# Side-chain changes in a minibinder against a DUF4440 protein

The target is a DUF4440 domain-containing protein from Pseudomonadota, and the sequence used may represent a single domain of it.

Target sequence: MDDRQTIVRANVLKAAVEDLLNNRQLSVEEAMDRHFSPDFRQCTNGFREDRTAVSERIVQLREDLQHATFVVRDEFCCGNRYAQRHTIALAMRHGPALALNVYVFAERDADGRFLWIDEAVHPAAVA

Starting binder, 89 residues: DELIRGVRAILRLLFRFSTESFPLKVTFKSKSGEEINLEIRRIPGRPEAVEVTMEIGGKTYTFILKDYRKEFDELVEKIRKIYEEVKRQ

The target site combines a largely polar helical edge (Arg57, Gln60, Leu61, Glu63, Asp64) with a hydrophobic strand surface (Leu90, Met92, Leu98, Leu100, Val121, Pro123). Beside these lie the loop containing His94, Gly95 and Pro96 and a stretch running from Thr44 to Glu49. The starting binder meets the site with its first helix, the following loop and its first strand.

All structures and binding outcomes described here are computational estimates, and none has been measured. Each design is compared with the baseline, the best design up to that point.

## F28I

The F28I variant is assessed first, and its predicted binding is weaker than that of the baseline. Phe28, on the binder's first strand, rests against target Pro96, a favorable pairing of an aromatic ring with a proline. Isoleucine yields no reliable model of the complex, so the cause remains uncertain, and phenylalanine stays.

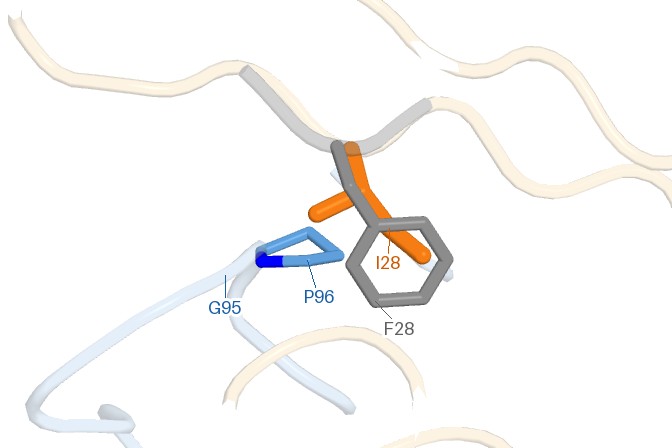
The F28I site near target Gly95 and Pro96, with the old side chain in gray, the new one in orange and target residues in blue. Dashes in these pictures mark polar contacts in a single prediction; the text goes by what most predictions agree on, which may be fewer bonds.

## L14A

L14A, when compared with the baseline, produces looser predicted binding. Leu14, on the binder's first helix, only grazes target Leu98 and Pro123, and alanine keeps no consistent contact. The leucine may supply some peripheral hydrophobic cover or support the binder's own fold, and it is retained.

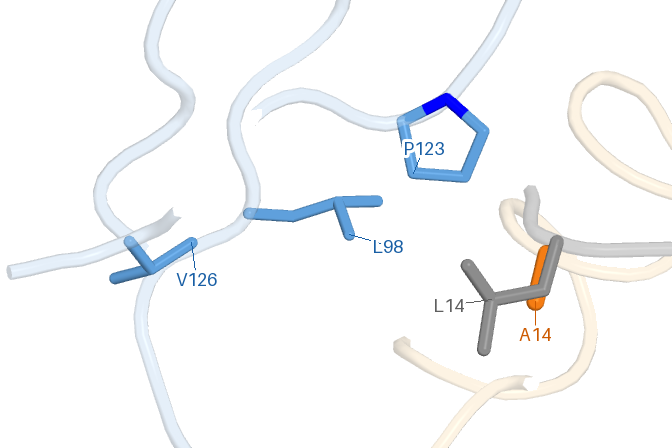
L14A with target Leu98, Pro123 and Val126.

## L24V

The L24V variant is predicted to bind more strongly than the baseline. On the binder's first strand, a marginal contact with target Pro123 gives way to an equally marginal one with Val126. This exchange hardly explains the gain, although valine's preference for strands may contribute. L24V enters the baseline.

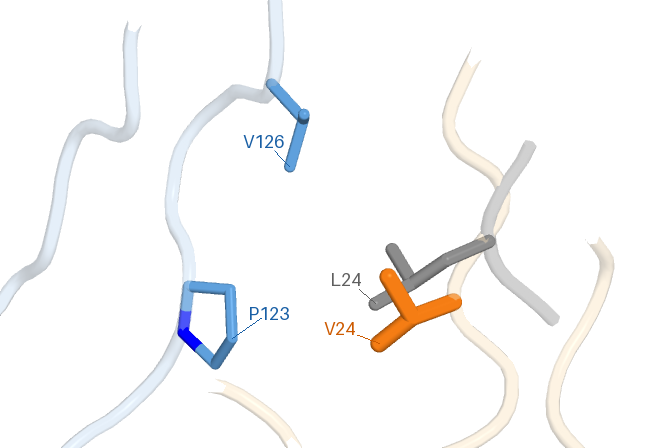
L24V with target Pro123 and Val126.

## E20N/F28Y

Carrying E20N/F28Y, the binder forms a predicted interaction far weaker than that of the baseline. Binder Glu20 is a loop residue that brushes target His122, while Phe28 lies against Gly95 and Pro96. The mutations remove a charge and add a ring hydroxyl, but the complex cannot be modelled with confidence and their effects cannot be separated. Neither is kept.

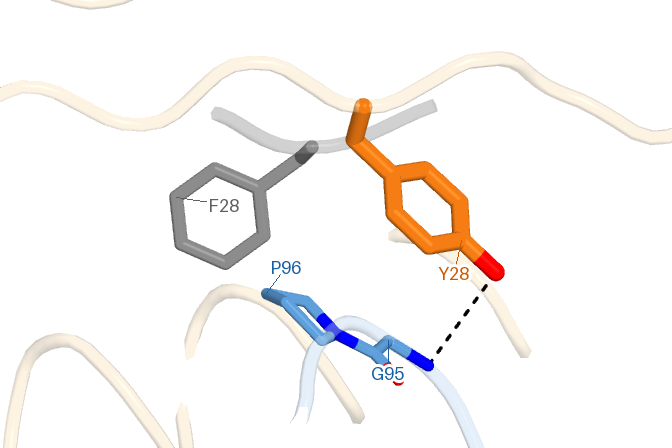
F28Y with target Gly95 and Pro96.

## A9V/L14M

In simulations of the complex, the A9V/L14M variant is predicted to bind much less favorably than the baseline. On the binder's first helix, Ala9 sits against target Asp64, and valine also reaches Leu61. Met14 only skims Leu98 and Pro123, whereas leucine packs against Pro123 in this baseline.

Binder Ile10 gains target Met92 and Val26 gains Pro96, but Leu13 loses Leu90 and Met92, and Phe28 loses Pro96. The pattern suggests a displaced helix, though neither mutation can be singled out. Both are discarded.

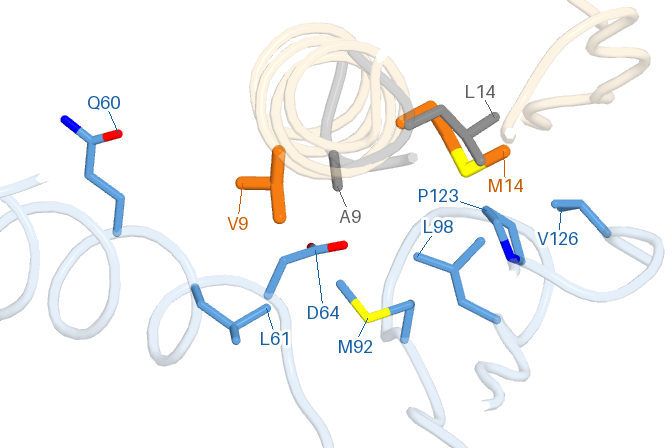
A9V/L14M with target Leu61, Asp64, Leu98 and Pro123 among the surrounding residues.

## A9L

For A9L, the model expects binding to fall sharply. No dependable placement of the binder emerges, so new contacts cannot be read. A plausible inference is that the space beside target Asp64 accommodates a methyl group but not a leucine. Ala9 remains.

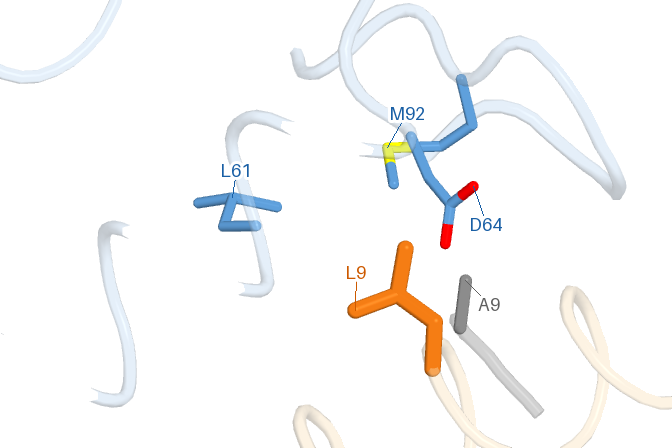
A9L with target Leu61, Asp64 and Met92.

## F28M

Next comes F28M, whose predicted binding is far weaker than that of the baseline. A flexible chain replaces the rigid ring that lies on target Gly95 and Pro96. The resulting complex is too uncertain to interpret, but hydrophobicity alone appears insufficient here in this background. The baseline is unchanged.

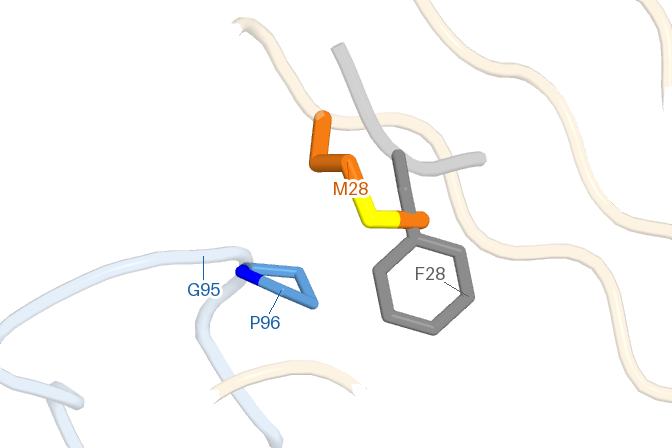
F28M with target Gly95 and Pro96.

## A9I

Relative to the baseline, A9I produces much looser predicted binding. Isoleucine touches target Gln60 and Leu61 as well as Asp64. Binder Arg16 gains packing against Phe47 and Glu49, and Val26 moves from target Val126 to Pro96, but binder Leu13 again loses Leu90 and Met92.

As in the valine-containing design, extra bulk at position 9 probably props the helix away from the hydrophobic surface, so that more local contact makes a poorer overall fit. Alanine is kept.

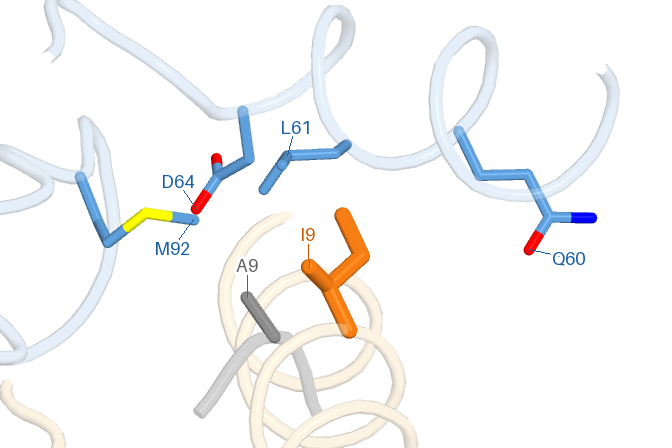
A9I with target Gln60, Leu61, Asp64 and Met92.

## I10H/L13I

The I10H/L13I variant is expected to bind more strongly than the baseline. Both positions lie on the binder's first helix. Where Ile10 meets only target Pro96, histidine fits against Met92, Gly95, Pro96 and Leu98 and forms a hydrogen bond to the Pro96 backbone. Ile13 keeps Met92 and Leu98 but gives up Leu61 and Leu90.

Elsewhere, binder Arg16 gains a backbone hydrogen bond with target Asn45, Phe17 exchanges Thr44 for Pro123, Val26 exchanges Val126 for Pro96, and Leu14 loses Pro123. Histidine's combination of a flat ring and a polar nitrogen seems well suited to the target loop, but the gain belongs to the pair. Both mutations are carried forward.

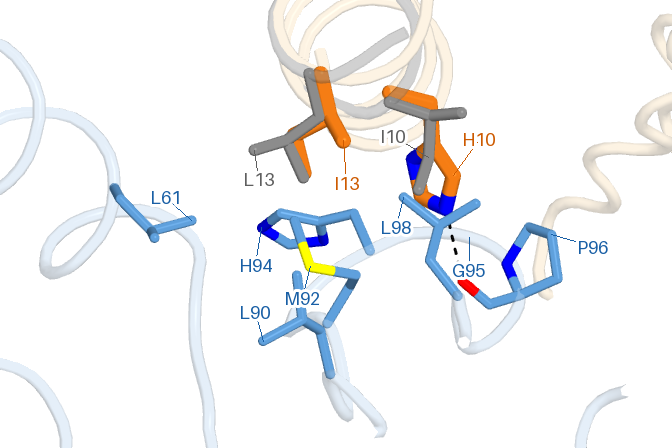
I10H/L13I with target Leu61, Leu90, Met92, Gly95, Pro96 and Leu98.

## R16H

With R16H, the binder's modelled interaction is weaker than that of the baseline. Arg16, on the first helix, forms a hydrogen bond to target Thr44, a backbone hydrogen bond with Asn45 and a salt bridge with Glu49, despite lying near the like charge of Arg57. Histidine loses these polar links, instead packing against Phe47, Glu49 and Arg57 and forming a hydrogen bond to Arg57.

Binder Phe17 also shifts from target Pro123 toward Thr44 and Asn45. Arginine's reach and charge apparently outweigh any repulsion, and it stays.

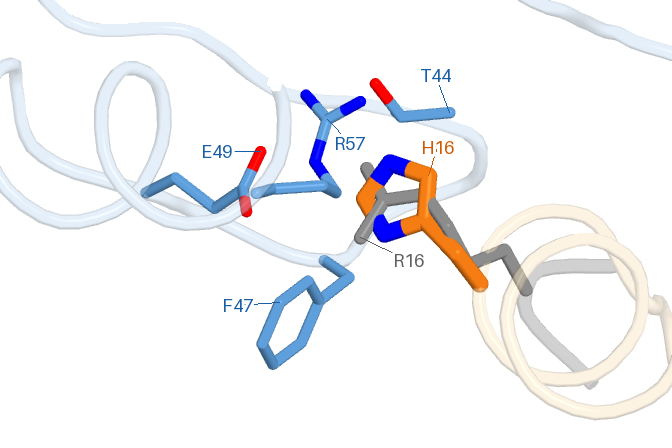
R16H with target Thr44, Phe47, Glu49 and Arg57.

## H10Y

In simulation, the H10Y variant is predicted to bind less favorably than the baseline. Tyrosine still contacts target Pro96 and Leu98 but loses Met92, Gly95 and the hydrogen bond to the Pro96 backbone. Binder Arg16 also loses its backbone bond with Asn45. The larger ring may alter how the helix settles on the site, and His10 is retained.

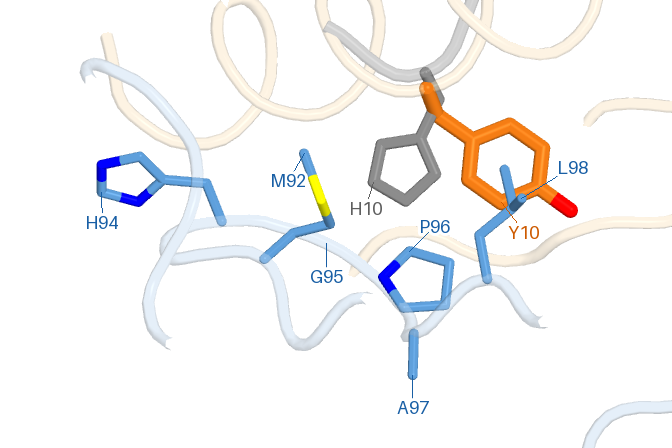
H10Y with target Met92, Gly95, Pro96 and Leu98.

## F17L

For F17L, the model expects binding to rise. In the loop after the binder's first helix, leucine preserves phenylalanine's contacts with target Val121, His122 and Pro123 while losing Leu100. No added contact accounts for the improvement, but a smaller hydrophobic group may sit on this strand with less strain. F17L joins the baseline.

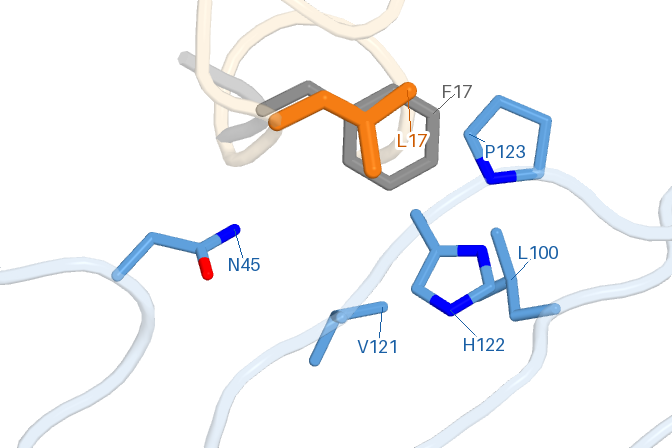
F17L with target Leu100, Val121, His122 and Pro123.

## E48G/K81R

The E48G/K81R variant is assessed next, and its predicted binding is weaker than that of the baseline. Neither binder position, 48 in a loop or 81 in the second helix, makes lasting contact with the target before or after mutation, so the effect is presumably indirect.

The backbone bond with target Asn45 passes from binder Arg16 to Leu17, and Leu14 gains Leu98, while Ser21 loses Pro123 and Arg69 loses Phe47. The pair is not adopted.

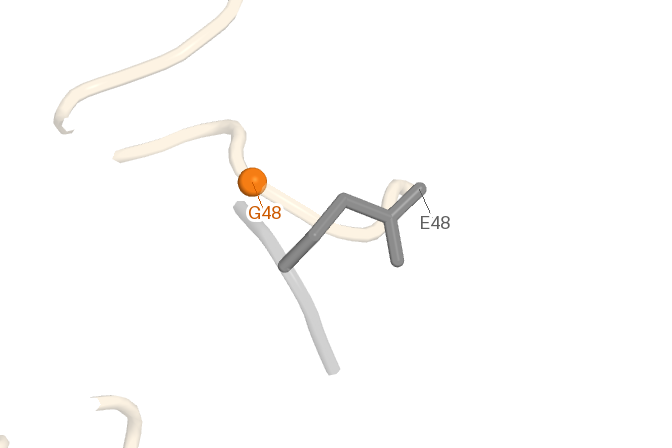
The E48G site, with no target residue near enough to be drawn.

## E48G

E48G alone, when compared with the baseline, also produces looser predicted binding, so the loss does not require K81R. The Asn45 bond again passes to binder Leu17. Leu14 gains target Leu98 and Glu20 gains His122, but both Leu17 and Ser21 lose Pro123. Glycine may loosen the scaffold behind the binding face, although the contacts do not establish this. Glu48 remains.

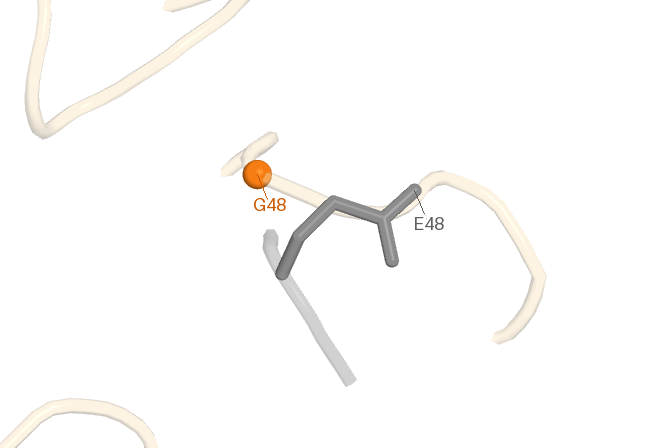
E48G, shown without target residues because none lies close by.

## L14N/S18M

The L14N/S18M variant is expected to bind far more weakly than the baseline. Asn14 grazes target Leu98 as leucine does, now presenting a polar amide to a hydrophobic side chain. In the binder's loop, Met18 loses serine's light contact with Asn45.

Binder Leu17 gains target Leu100 and takes over the Asn45 bond from Arg16, which gains Phe47, while Leu17 and Ser21 both leave Pro123. Either mutation could drive this rearrangement, and neither is kept.

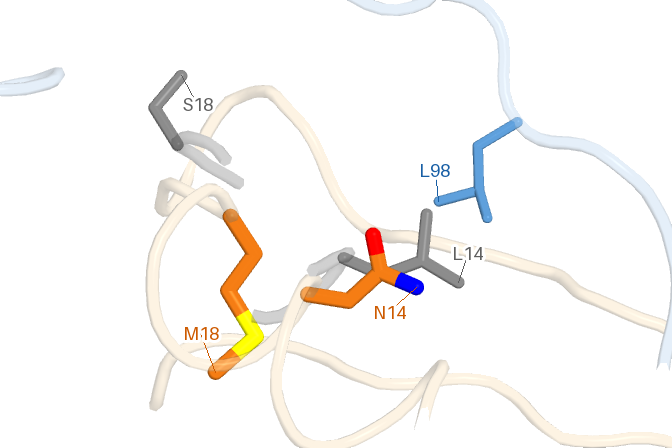
L14N/S18M with target Leu98.

## F28I/K66E

Carrying F28I/K66E, the binder forms a predicted interaction stronger than that of the baseline. Ile28 keeps phenylalanine's contact with target Gly95 but loses Pro96. Binder position 66, in a loop, stays clear of the target as its charge is reversed.

The contacts do not explain the gain. F28I alone is unfavorable in the starting binder, so the difference may come from K66E, from the intervening mutations or from both. His10 and Val26 now contact target Pro96, which could make the ring at position 28 dispensable. The pair enters the baseline.

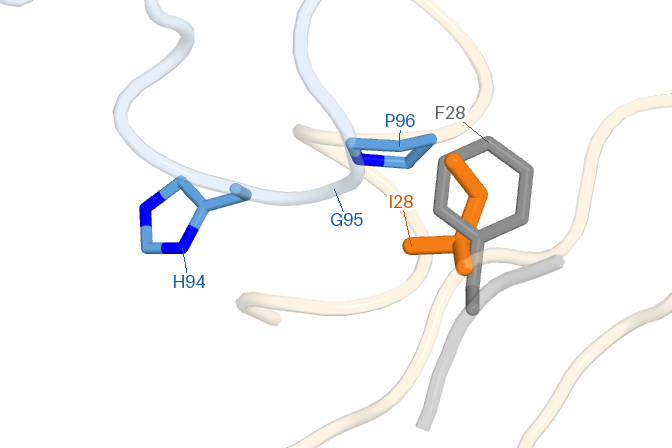
F28I with target His94, Gly95 and Pro96.

## H10Y with Ile28 and Glu66

In simulations of this background, the H10Y variant is predicted to bind much less favorably than the baseline. Tyrosine retains all of histidine's partners and forms hydrogen bonds to the backbone of both target Gly95 and Pro96, while binder Lys29 gains a backbone bond with His94.

However, binder Arg5 loses its salt bridge with target Asp64, and Ile28 leaves Gly95. In both backgrounds, accommodating tyrosine appears to cost interactions elsewhere along the helix. His10 stays.

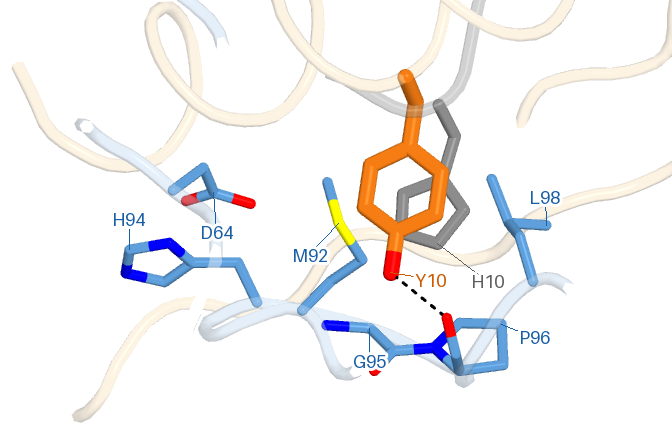
H10Y with target Asp64, Met92, His94, Gly95, Pro96 and Leu98.

## G6N

For G6N, the model expects binding to fall steeply. Gly6, on the binder's first helix, lies just within reach of target His94. Asparagine presses against that residue, and binder Glu2 gains a hydrogen bond to it, but Arg12 loses Gln60 and Ile28 loses Gly95. The added side chain probably acts as a wedge where glycine allows a close approach. It is not adopted.

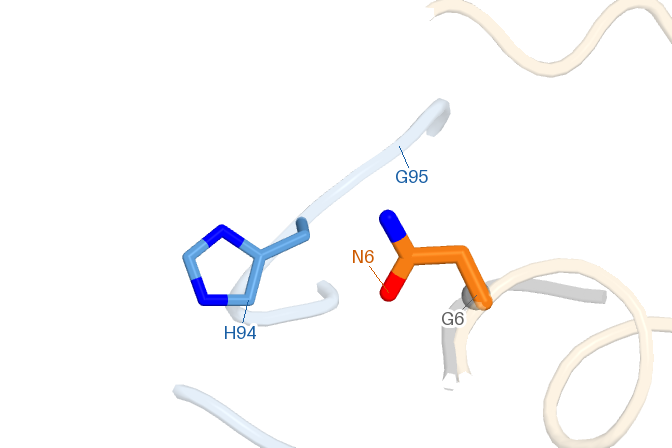
G6N with target His94 and Gly95.

## The final design

The best design carries I10H/L13I/F17L/L24V/F28I/K66E. It is predicted to bind far better than the starting binder, with a confidently modelled interface.

Final sequence: DELIRGVRAHLRILFRLSTESFPVKVTIKSKSGEEINLEIRRIPGRPEAVEVTMEIGGKTYTFILEDYRKEFDELVEKIRKIYEEVKRQ

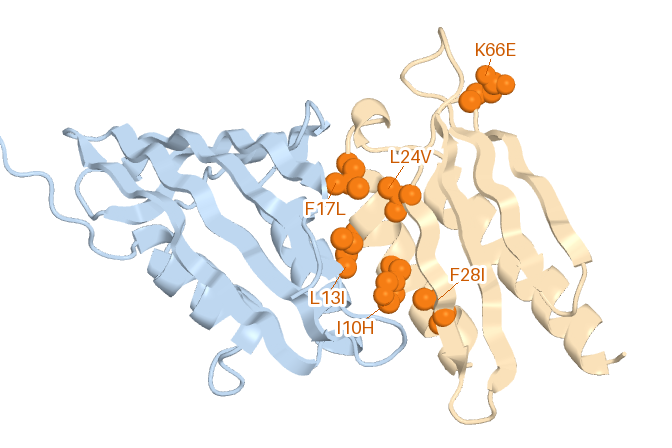
The whole final complex, with the target in pale blue, the binder in pale orange and side chains that differ from the start as orange spheres.

## What the target wants from a binder

The predictions favor a closely seated first helix, with glycine at binder position 6 near target His94 and alanine at position 9 against Asp64. They favor His10 and Ile13 as a pair: histidine packs against the Gly95–Pro96 loop and bonds to its backbone, while isoleucine covers Leu90, Met92 and Leu98 in the final model. Arginine is preferred at position 16, where it links target Thr44, Asn45 and Glu49. Binder Arg5 adds salt bridges with Glu63 and Asp64, Arg12 bonds to Gln60, and Arg69 meets Asn45 and Phe47, although none of these three is tested by mutation.

At the margins, the predictions favor moderately sized hydrophobic residues in the binder: Leu14, Val24, and Leu17 against target Val121, His122 and Pro123. Position 28 depends on context, with phenylalanine preferred early and isoleucine favored alongside Glu66 in the later background.

The changes to avoid, by these predictions, are added bulk at binder positions 6 and 9, tyrosine at 10, histidine at 16, alanine at 14, methionine at 28 and glycine at the distant position 48. A new local contact is a poor guide on this target when it comes at the expense of the fit along the rest of the helix.